# Fitting a helical minibinder to a Nitrospinaceae nucleotidyltransferase

The site on this Nitrospinaceae nucleotidyltransferase posed a problem of mixed chemistry. Its helices and an adjoining loop presented aromatic and aliphatic side chains among acids, bases and amides, so a binder had to cover greasy surface while finding partners for the polar groups it buried. All structures and binding effects described here were computed, not measured.

Target sequence: MTATPEELPPLNILLNQLDWNLQWLQQMEKNEPTDYFRDAALQRFEFTFNTAVKCIQGAARQIQDSCDSPEKCFALAERKEWVPGGIPWKNIVEDFRSMKTDTAQENADALFAKLTQYRELFKTLFDRLSALDADS

Starting binder, 89 residues: MSEEDDREIVRRLIHNLFILGQYFRLYADTGGDEKAVKSYFSVDDLAVIKAFMGEIDELKPEVEEVLKKHDLDLLEEFEEFLEMRKKLQ

Predicted structure:
Amino acid sequence: MTATPEELPPLNILLNQLDWNLQWLQQMEKNEPTDYFRDAALQRFEFTFNTAVKCIQGAARQIQDSCDSPEKCFALAERKEWVPGGIPWKNIVEDFRSMKTDTAQENADALFAKLTQYRELFKTLFDRLSALDADS
Amino acid sequence: MSEEDDREIVRRLIHNLFILGQYFRLYADTGGDEKAVKSYFSVDDLAVIKAFMGEIDELKPEVEEVLKKHDLDLLEEFEEFLEMRKKLQ
Repeated sequence: MTATPEELPPLNILLNQLDWNLQWLQQMEKNEPTDYFRDAALQRFEFTFNTAVKCIQGAARQIQDSCDSPEKCFALAERKEWVPGGIPWKNIVEDFRSMKTDTAQENADALFAKLTQYRELFKTLFDRLSALDADS
Repeated sequence: MSEEDDREIVRRLIHNLFILGQYFRLYADTGGDEKAVKSYFSVDDLAVIKAFMGEIDELKPEVEEVLKKHDLDLLEEFEEFLEMRKKLQ
């Protein structure tokens, strides 16, 4: 559980963290997976997801808005066109929540197969928020 | 002990290493703004960071004395290490 959005670092710093996470995730996606390597890639996805949510919270703060859950944050991002509209962010949130269940291991290969797609969606978020932050 | 227990231990180790990396990067980026850094992490992750930093803080006076004795700057040495790593890729 994180502190309130008002205490988060500025958006440009959060975006640096997101970019770093995306670079690591990309490297982990390219390798042939052992069980340990796959688990490490999924943990990096989890960190990437959480950092993306914090970036949305930081962007929301700049427009005097807020979001206090992943679902609300991605819904806001969709309304502001910070992410593509439609289903992709809902699938990401659903998969993130499945990692917290007792059946997470049974779904690990399926999630690993989606990591490139999800990283590209996070990269789009990064690009759009970076453009917004440069104009402010 | 089961194989699932072994994998959980490895998952926790990897998780802790990632949050420590995140912490150090964020601490540097914020210029040491402890309040901003703490707001980024969960309570459980902050406890891990605090335990690790507690061990480092107990060693810090000895480390600073050694660095001074050898006319070394910790941040300068770290930056030289990062530059060397870039050349090795």

The binder laid its first helix along the target, from Y36 at one end to I13 at the other, while its second helix met the target's N-terminal loop. Each variant was compared with the parent sequence, meaning the best design up to that point.

## Y40G

Binder Y40, on the second helix, packed against target L14, Q17 and K54, with a hydrogen bond to T51 and a backbone hydrogen bond to K54. The predicted verdict on Y40G was an impaired binder. No reliable pose emerged, probably because glycine gave up the ring's packing and also loosened the helix.

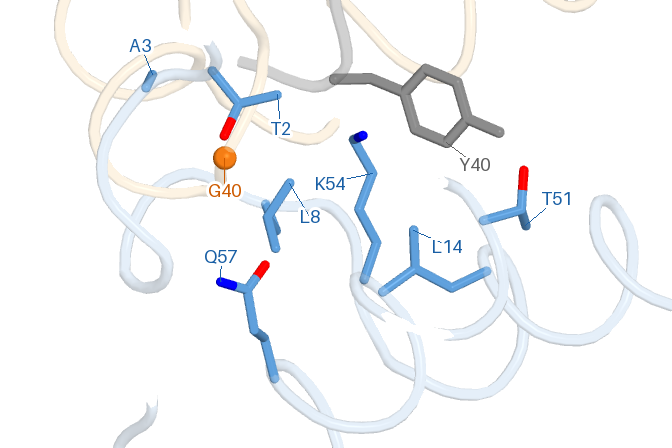
Y40G laid onto the parent's pose near target L14, T51 and K54, with the old side chain gray, the new one orange and target residues blue. In every panel, a dashed line is a polar contact in that particular model; the description keeps to bonds found in a majority of the models.

## S42Y

Binder S42 sat in a loop, without steady target contact. Next to the parent sequence, S42Y was predicted to bind worse. It could not be placed with confidence, and no lost contact explained why, though the loop may have lacked room for a ring.

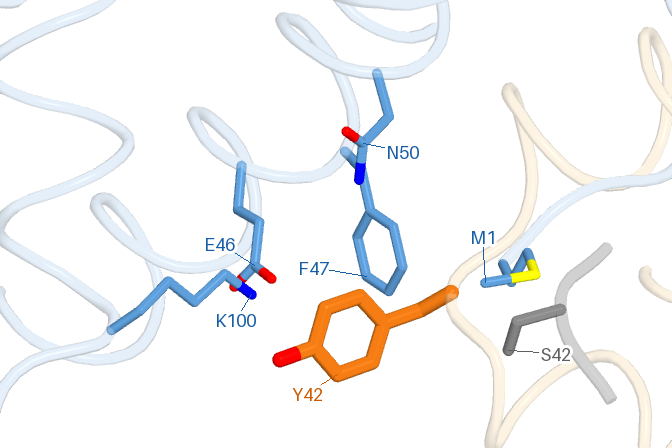
S42Y laid onto the parent's pose near target E46, F47 and N50.

## R7S + F41Y

On the first helix, binder R7 packed on target Y36 and formed a salt bridge with D39, close to the like charge of R38. Binder F41, in a loop, had no steady partner. The computed outcome of changing both was a decline in binding, with no dependable pose. Losing the salt bridge was a plausible cause, but the substitutions could not be separated.

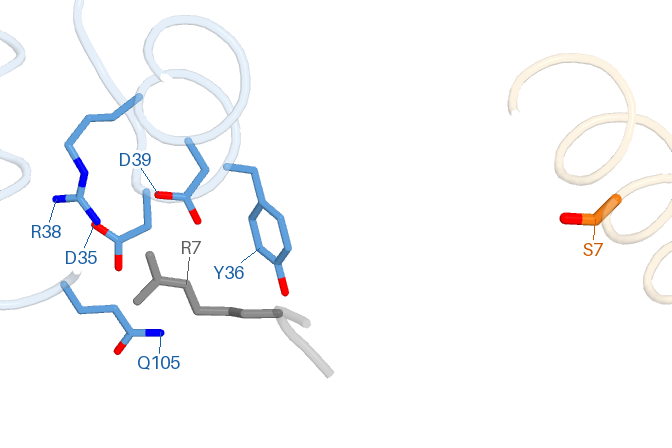
R7S laid onto the parent's pose near target D35, Y36, R38 and D39.

## Q22S

Binder Q22, on the first helix, packed on target W20 and hydrogen-bonded to N21. When Q22S was introduced, predicted binding improved. The serine hydrogen-bonded to target Q17, including a backbone interaction. Binder Y40 gained a hydrogen bond to Q17 and packing on target F47, while binder H15 lost F47. The shorter side chain seemed to let the helix settle around Q17. Q22S was carried forward.

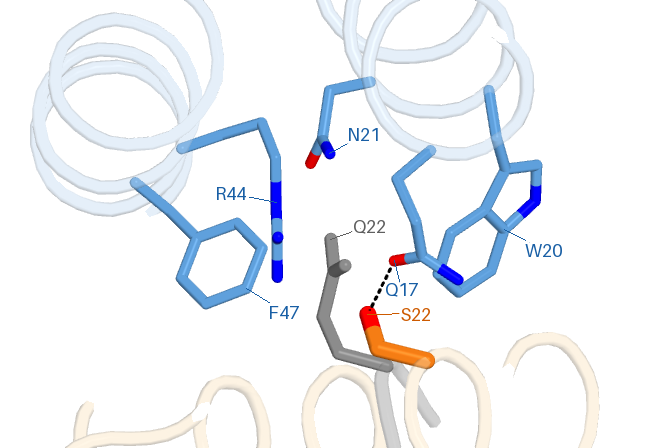
Q22S with target Q17, W20 and N21.

## S22H

S22H exchanged the binder's new serine, with its hydrogen bonds to target Q17, for an imidazole. This rendered the binder far less potent in the prediction and left its pose uncertain. With serine also preferred over glutamine, the position appeared to suit a small polar group.

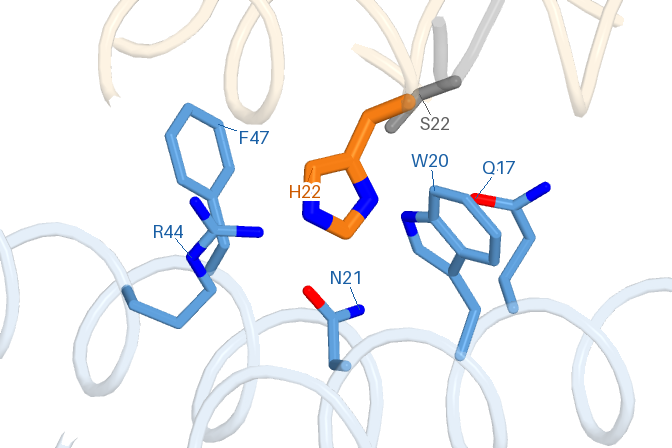
S22H with target Q17, W20 and N21.

## I19Y

Binder I19, on the first helix, packed on target F47. The modelled verdict on I19Y was weaker binding. Tyrosine still reached F47, but binder Y40 lost that ring, and binder R11 lost its backbone hydrogen bond to target Q43. The added bulk probably displaced neighbouring contacts.

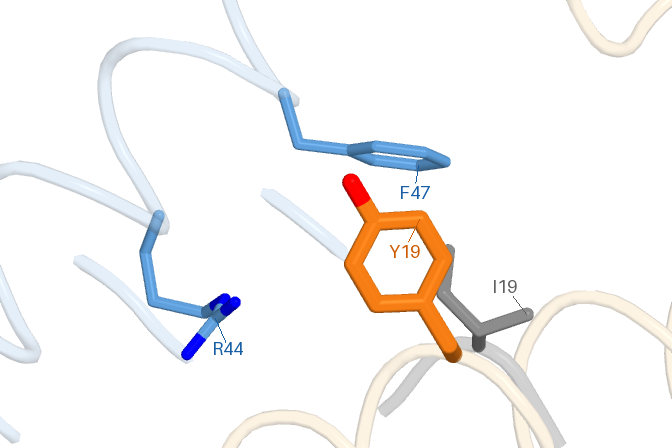
I19Y with target R44 and F47.

## G21W + F41L

Binder G21, on the first helix, only grazed target W20, while binder F41 now packed on target F47. Against the parent sequence, G21W + F41L was expected to bind far worse. No convincing pose was found. An indole may not have fitted where glycine stood, or leucine may have replaced the loop's aromatic contact poorly.

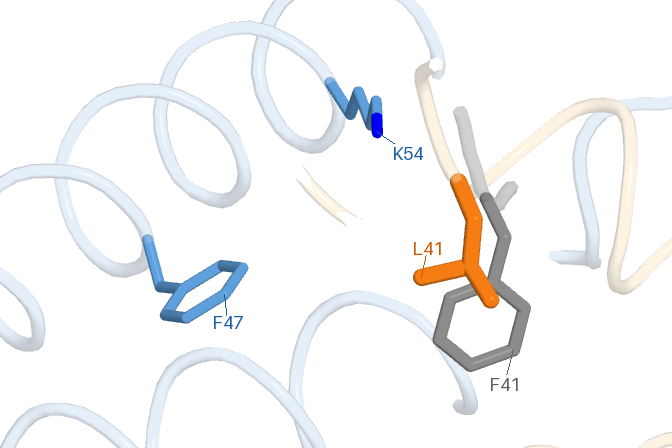
F41L with target F47 and K54.

## R25S

Binder R25, on the first helix, lay against the indole of target W20. Shortening it through R25S brought a predicted decline. Serine hydrogen-bonded to target Q17 but left W20, while binder Y40 lost its hydrogen bond to Q17 and binder S22 its backbone one. The new bond apparently did not repay those losses.

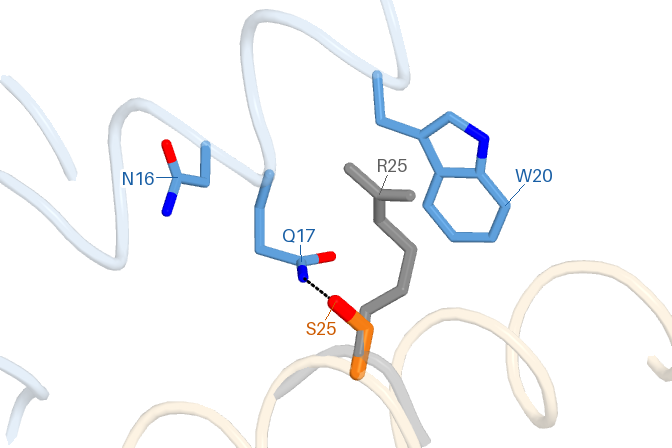
R25S with target N16, Q17 and W20.

## S39V

Binder S39, on the second helix, packed against target E7 and L8 and hydrogen-bonded to their backbone. When S39V was introduced, computed binding fell sharply, and the binder had no well-defined placement. Valine has no hydroxyl, so it likely left the loop's backbone unsatisfied while crowding it with a branched side chain.

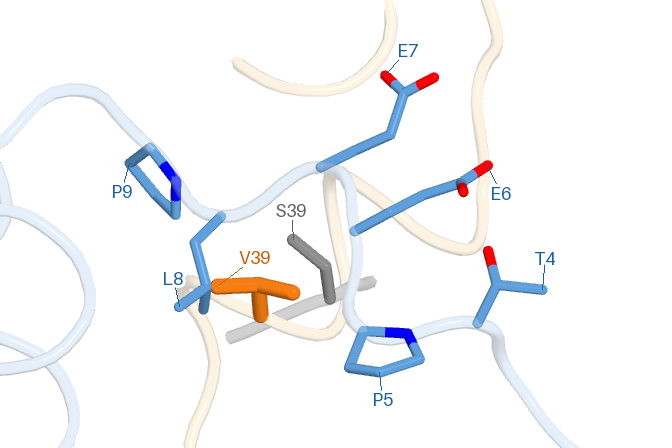
S39V laid onto the parent's pose near target E7, L8 and P9.

## F18T + E76D

Binder F18, on the first helix, packed on target W20, W24, M28 and R44. Binder E76, on the fifth, had no steady target contact. Together, F18T + E76D made the binder more potent in the prediction.

Threonine packed on target W20 and F47 and hydrogen-bonded to R44, while D76 stayed out of contact. Binder H15 regained F47, although binder Y40 lost it and binder I14 lost its packing on target A40. A smaller residue at 18 may have seated the helix better, but neither substitution was tested alone. Both were carried forward.

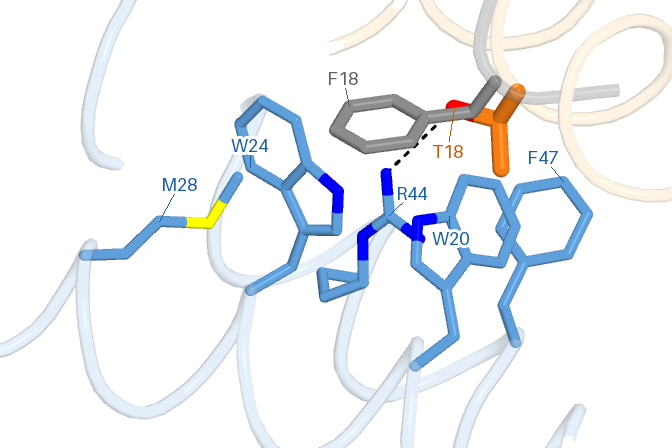
F18T with target W20, W24, M28, R44 and F47.

## D29V + E77T

Binder D29, late in the first helix, packed on target I13 and hydrogen-bonded to N16. Binder E77, on the fifth helix, had no steady partner. The predicted verdict on D29V + E77T was a severely impaired binder.

Valine only brushed I13 and N16, and T77 made no steady contact. Binder R25 picked up a hydrogen bond to N16, but binder T18 lost its bond to target R44, and the bonding of binder S22 and Y40 to target Q17 thinned. Removing the aspartate may have unsettled this polar network, though E77T could have contributed.

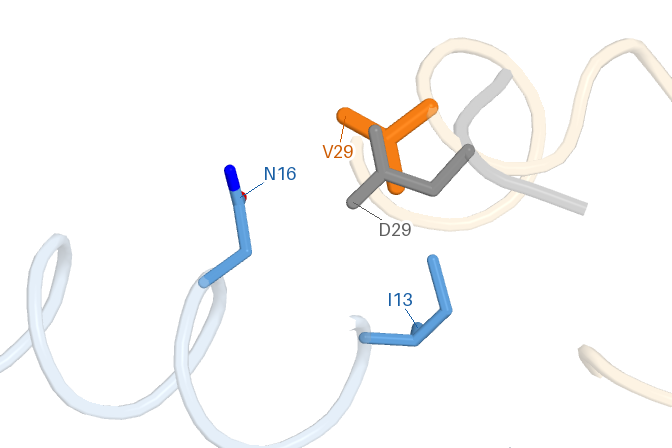
D29V with target I13 and N16.

## R7K

Binder R7 now packed on target D35 and Y36 and formed salt bridges with D35 and D39. Next to the parent sequence, R7K was modelled to bind far worse. Lysine kept the packing and the bridge to D35 but lost D39. Positive charge alone seemed insufficient, presumably because arginine's broad guanidinium could span the acids.

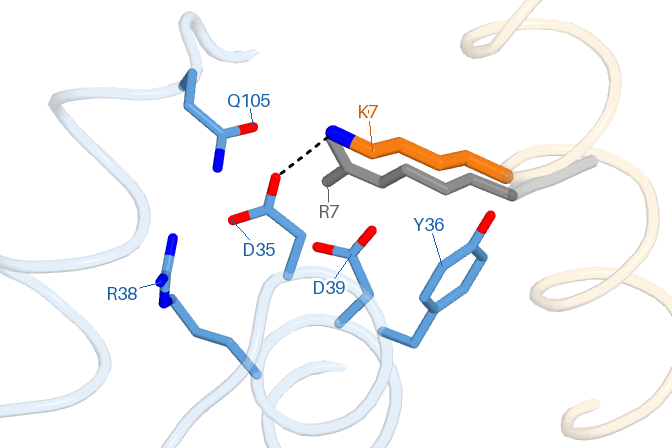
R7K with target D35, Y36 and D39.

## R7E

R7E reversed the charge of the binder arginine that bridged target D35 and D39. The computed outcome was a steep decline. Glutamate lost the bridges and the packing, and sat near the like charge of D35. Binder I14 gained target Y36 and binder T30 gained target P9, but binder Y40 lost its backbone hydrogen bond to target K54. Repulsion probably compounded the loss of the guanidinium.

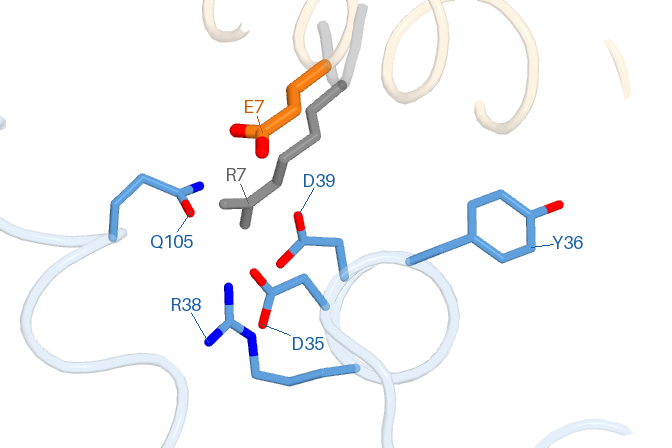
R7E with target D35, Y36, R38 and D39.

## R25W

R25W put an indole in place of the binder arginine resting on target W20. With it, predicted binding deteriorated greatly, and no trustworthy pose remained. Aromatic stacking was conceivable, but a rigid ring may have been unable to follow the flexible arginine's path.

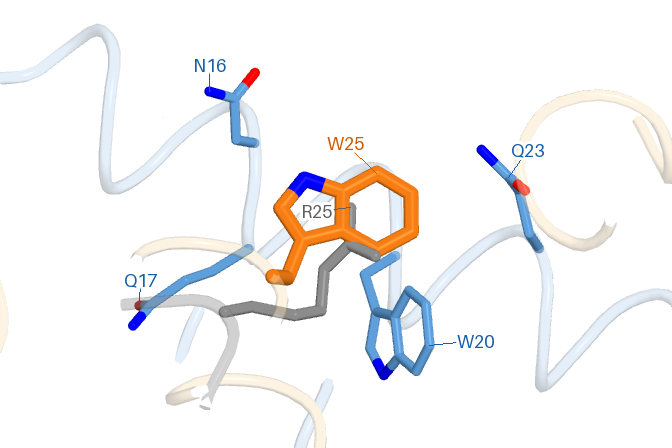
R25W with target N16, Q17, W20 and Q23.

## E62K + E77L

Neither binder E62, on the fourth helix, nor binder E77, on the fifth, steadily touched the target. E62K + E77L left the binder far less potent in the prediction. The new residues also stayed out of contact. Binder I14, T18 and S39 gained packing on target A40, R44 and L8, respectively, while binder H15 lost target F47. These shifts did not explain so large a drop, which may have involved the binder's fold or overall charge.

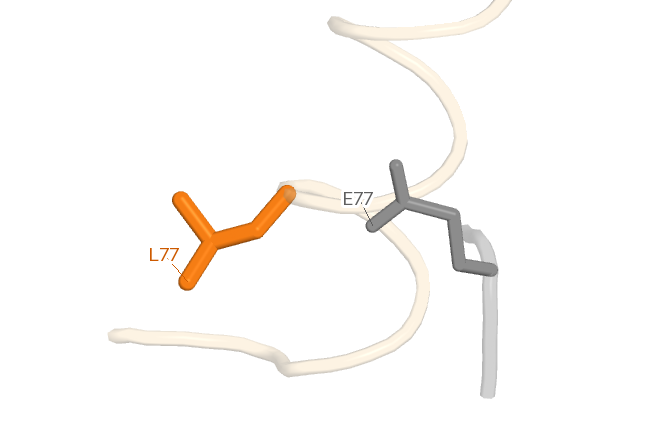
E77L with the parent laid onto the variant's pose, and no target residue close enough to draw.

## R25Y

R25Y offered target W20 a phenol instead of the binder arginine packed against it. The computed verdict was a greatly weakened binder, with an unresolved pose. As with tryptophan, a rigid aromatic seemed a poor substitute for a long, flexible cation.

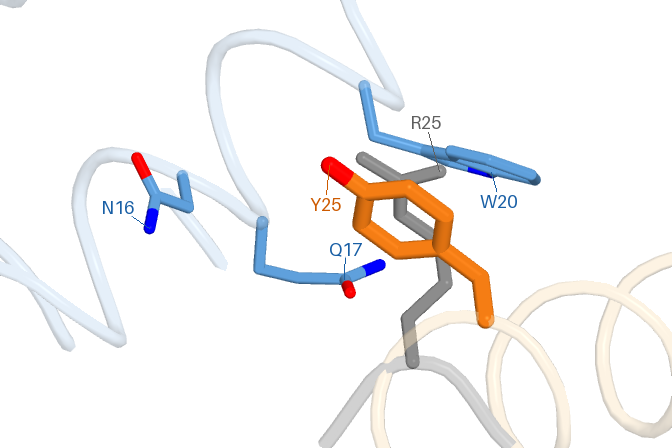
R25Y with target N16, Q17 and W20.

## I14R

Binder I14, on the first helix, made only glancing contact with target A40 and Q43. Compared with the parent sequence, I14R was predicted to bind far better.

Arginine packed on both residues. Binder E3 and H70 gained hydrogen bonds to target Y36, H70 also packed on that ring, and E3 no longer sat near the like charge of target D35. The longer side chain probably filled a gap and helped seat this end of the binder. Its charge may have suited nearby target D39, although no salt bridge appeared. I14R was carried forward.

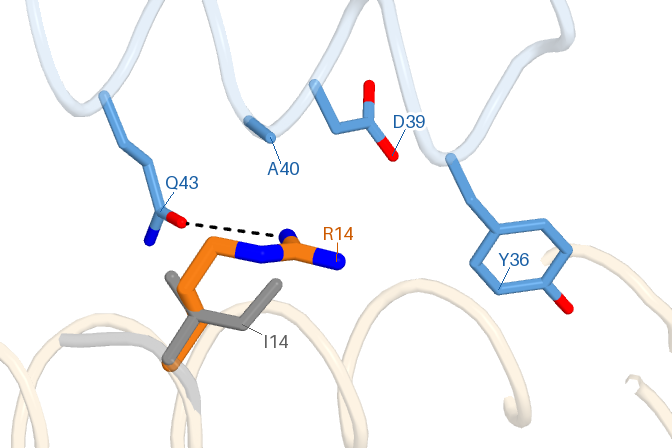
I14R with target Y36, D39, A40 and Q43.

## R25K

Binder R25 still packed on target W20. Changing it through R25K produced essentially no change in predicted binding. Lysine packed on target N16 and W20, and binder S22 also gained W20. Given the results with serine and the aromatics, length, flexibility and positive charge seemed to matter here more than the guanidinium itself. The parent sequence kept its arginine.

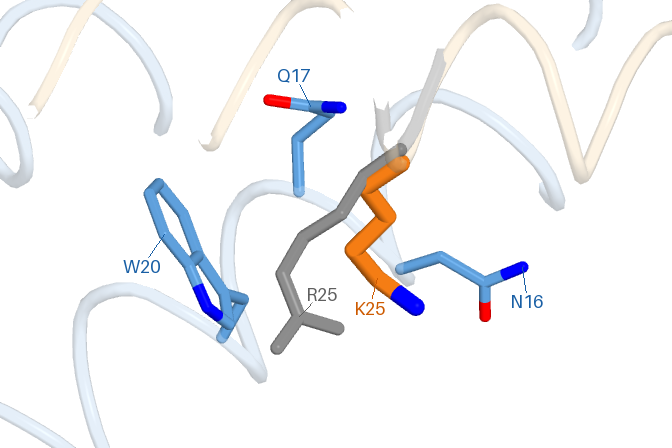
R25K with target N16, Q17 and W20.

## T18I

Binder T18 packed on target W20 and F47, no longer hydrogen-bonding to R44. When T18I was introduced, modelled binding held about steady. Isoleucine packed on target R44 and F47, suggesting that a compact, beta-branched residue served with or without a hydroxyl. Threonine was retained.

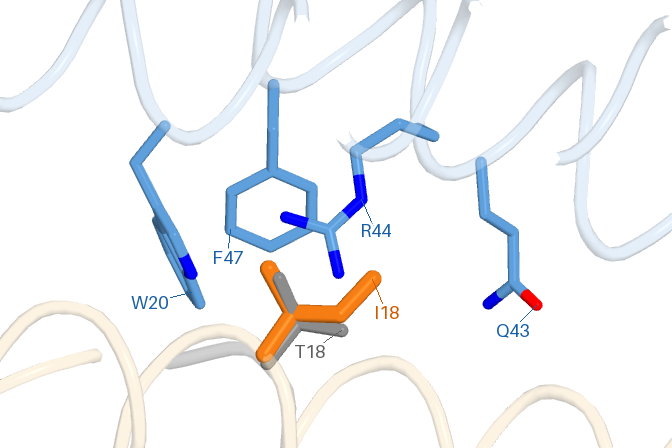
T18I with target W20, Q43, R44 and F47.

## The resulting design

The best design carried I14R + F18T + Q22S + E76D. It was predicted to bind far better than the starting binder, with a confidently modelled interface.

Final sequence: MSEEDDREIVRRLRHNLTILGSYFRLYADTGGDEKAVKSYFSVDDLAVIKAFMGEIDELKPEVEEVLKKHDLDLLDEFEEFLEMRKKLQ

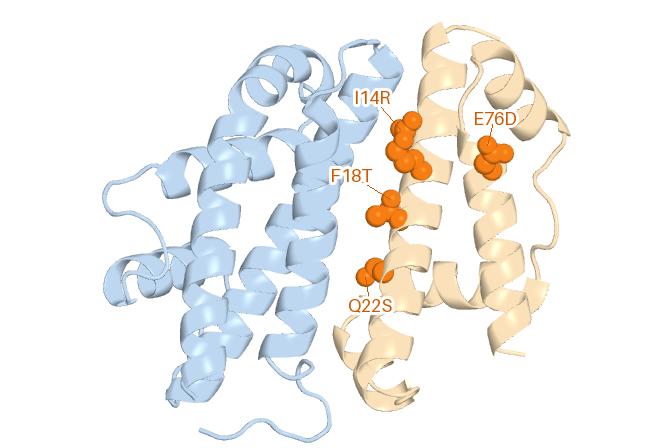
The whole final complex, with the target pale blue, the binder pale orange and side chains that differ from the start as orange spheres.

## What this target wanted from a binder

At the acidic end of the site, the predictions favored arginine at binder position 7 to span target D35 and D39, with binder R11 also bridging to D39. They favored another arginine at 14, long enough to pack on target A40 and Q43. Binder E3, V10, H70 and L72 gathered around target Y36.

Across target W20 and F47, the predictions favored modest side chains: threonine or isoleucine at binder position 18, isoleucine at 19, and serine at 22 to engage target Q17. Position 25 called for a long, flexible cation against W20, either arginine or lysine. Farther along, the favored design kept binder Y40 against target L14, Q17 and K54, the hydroxyl of binder S39 on the target's loop backbone, and, on less direct evidence, binder D29 beside target N16.

The predictions disfavored new rings at binder positions 19, 22, 25 and 42, lysine or glutamate at 7, serine at 25, valine at 39 and glycine at 40. Even replacing glutamates outside the interface proved costly when 62 and 77 changed together. Although the target displayed aromatic rings, the modelled gains came with well-fitted polar and charged side chains, and no variant that added a ring was favored.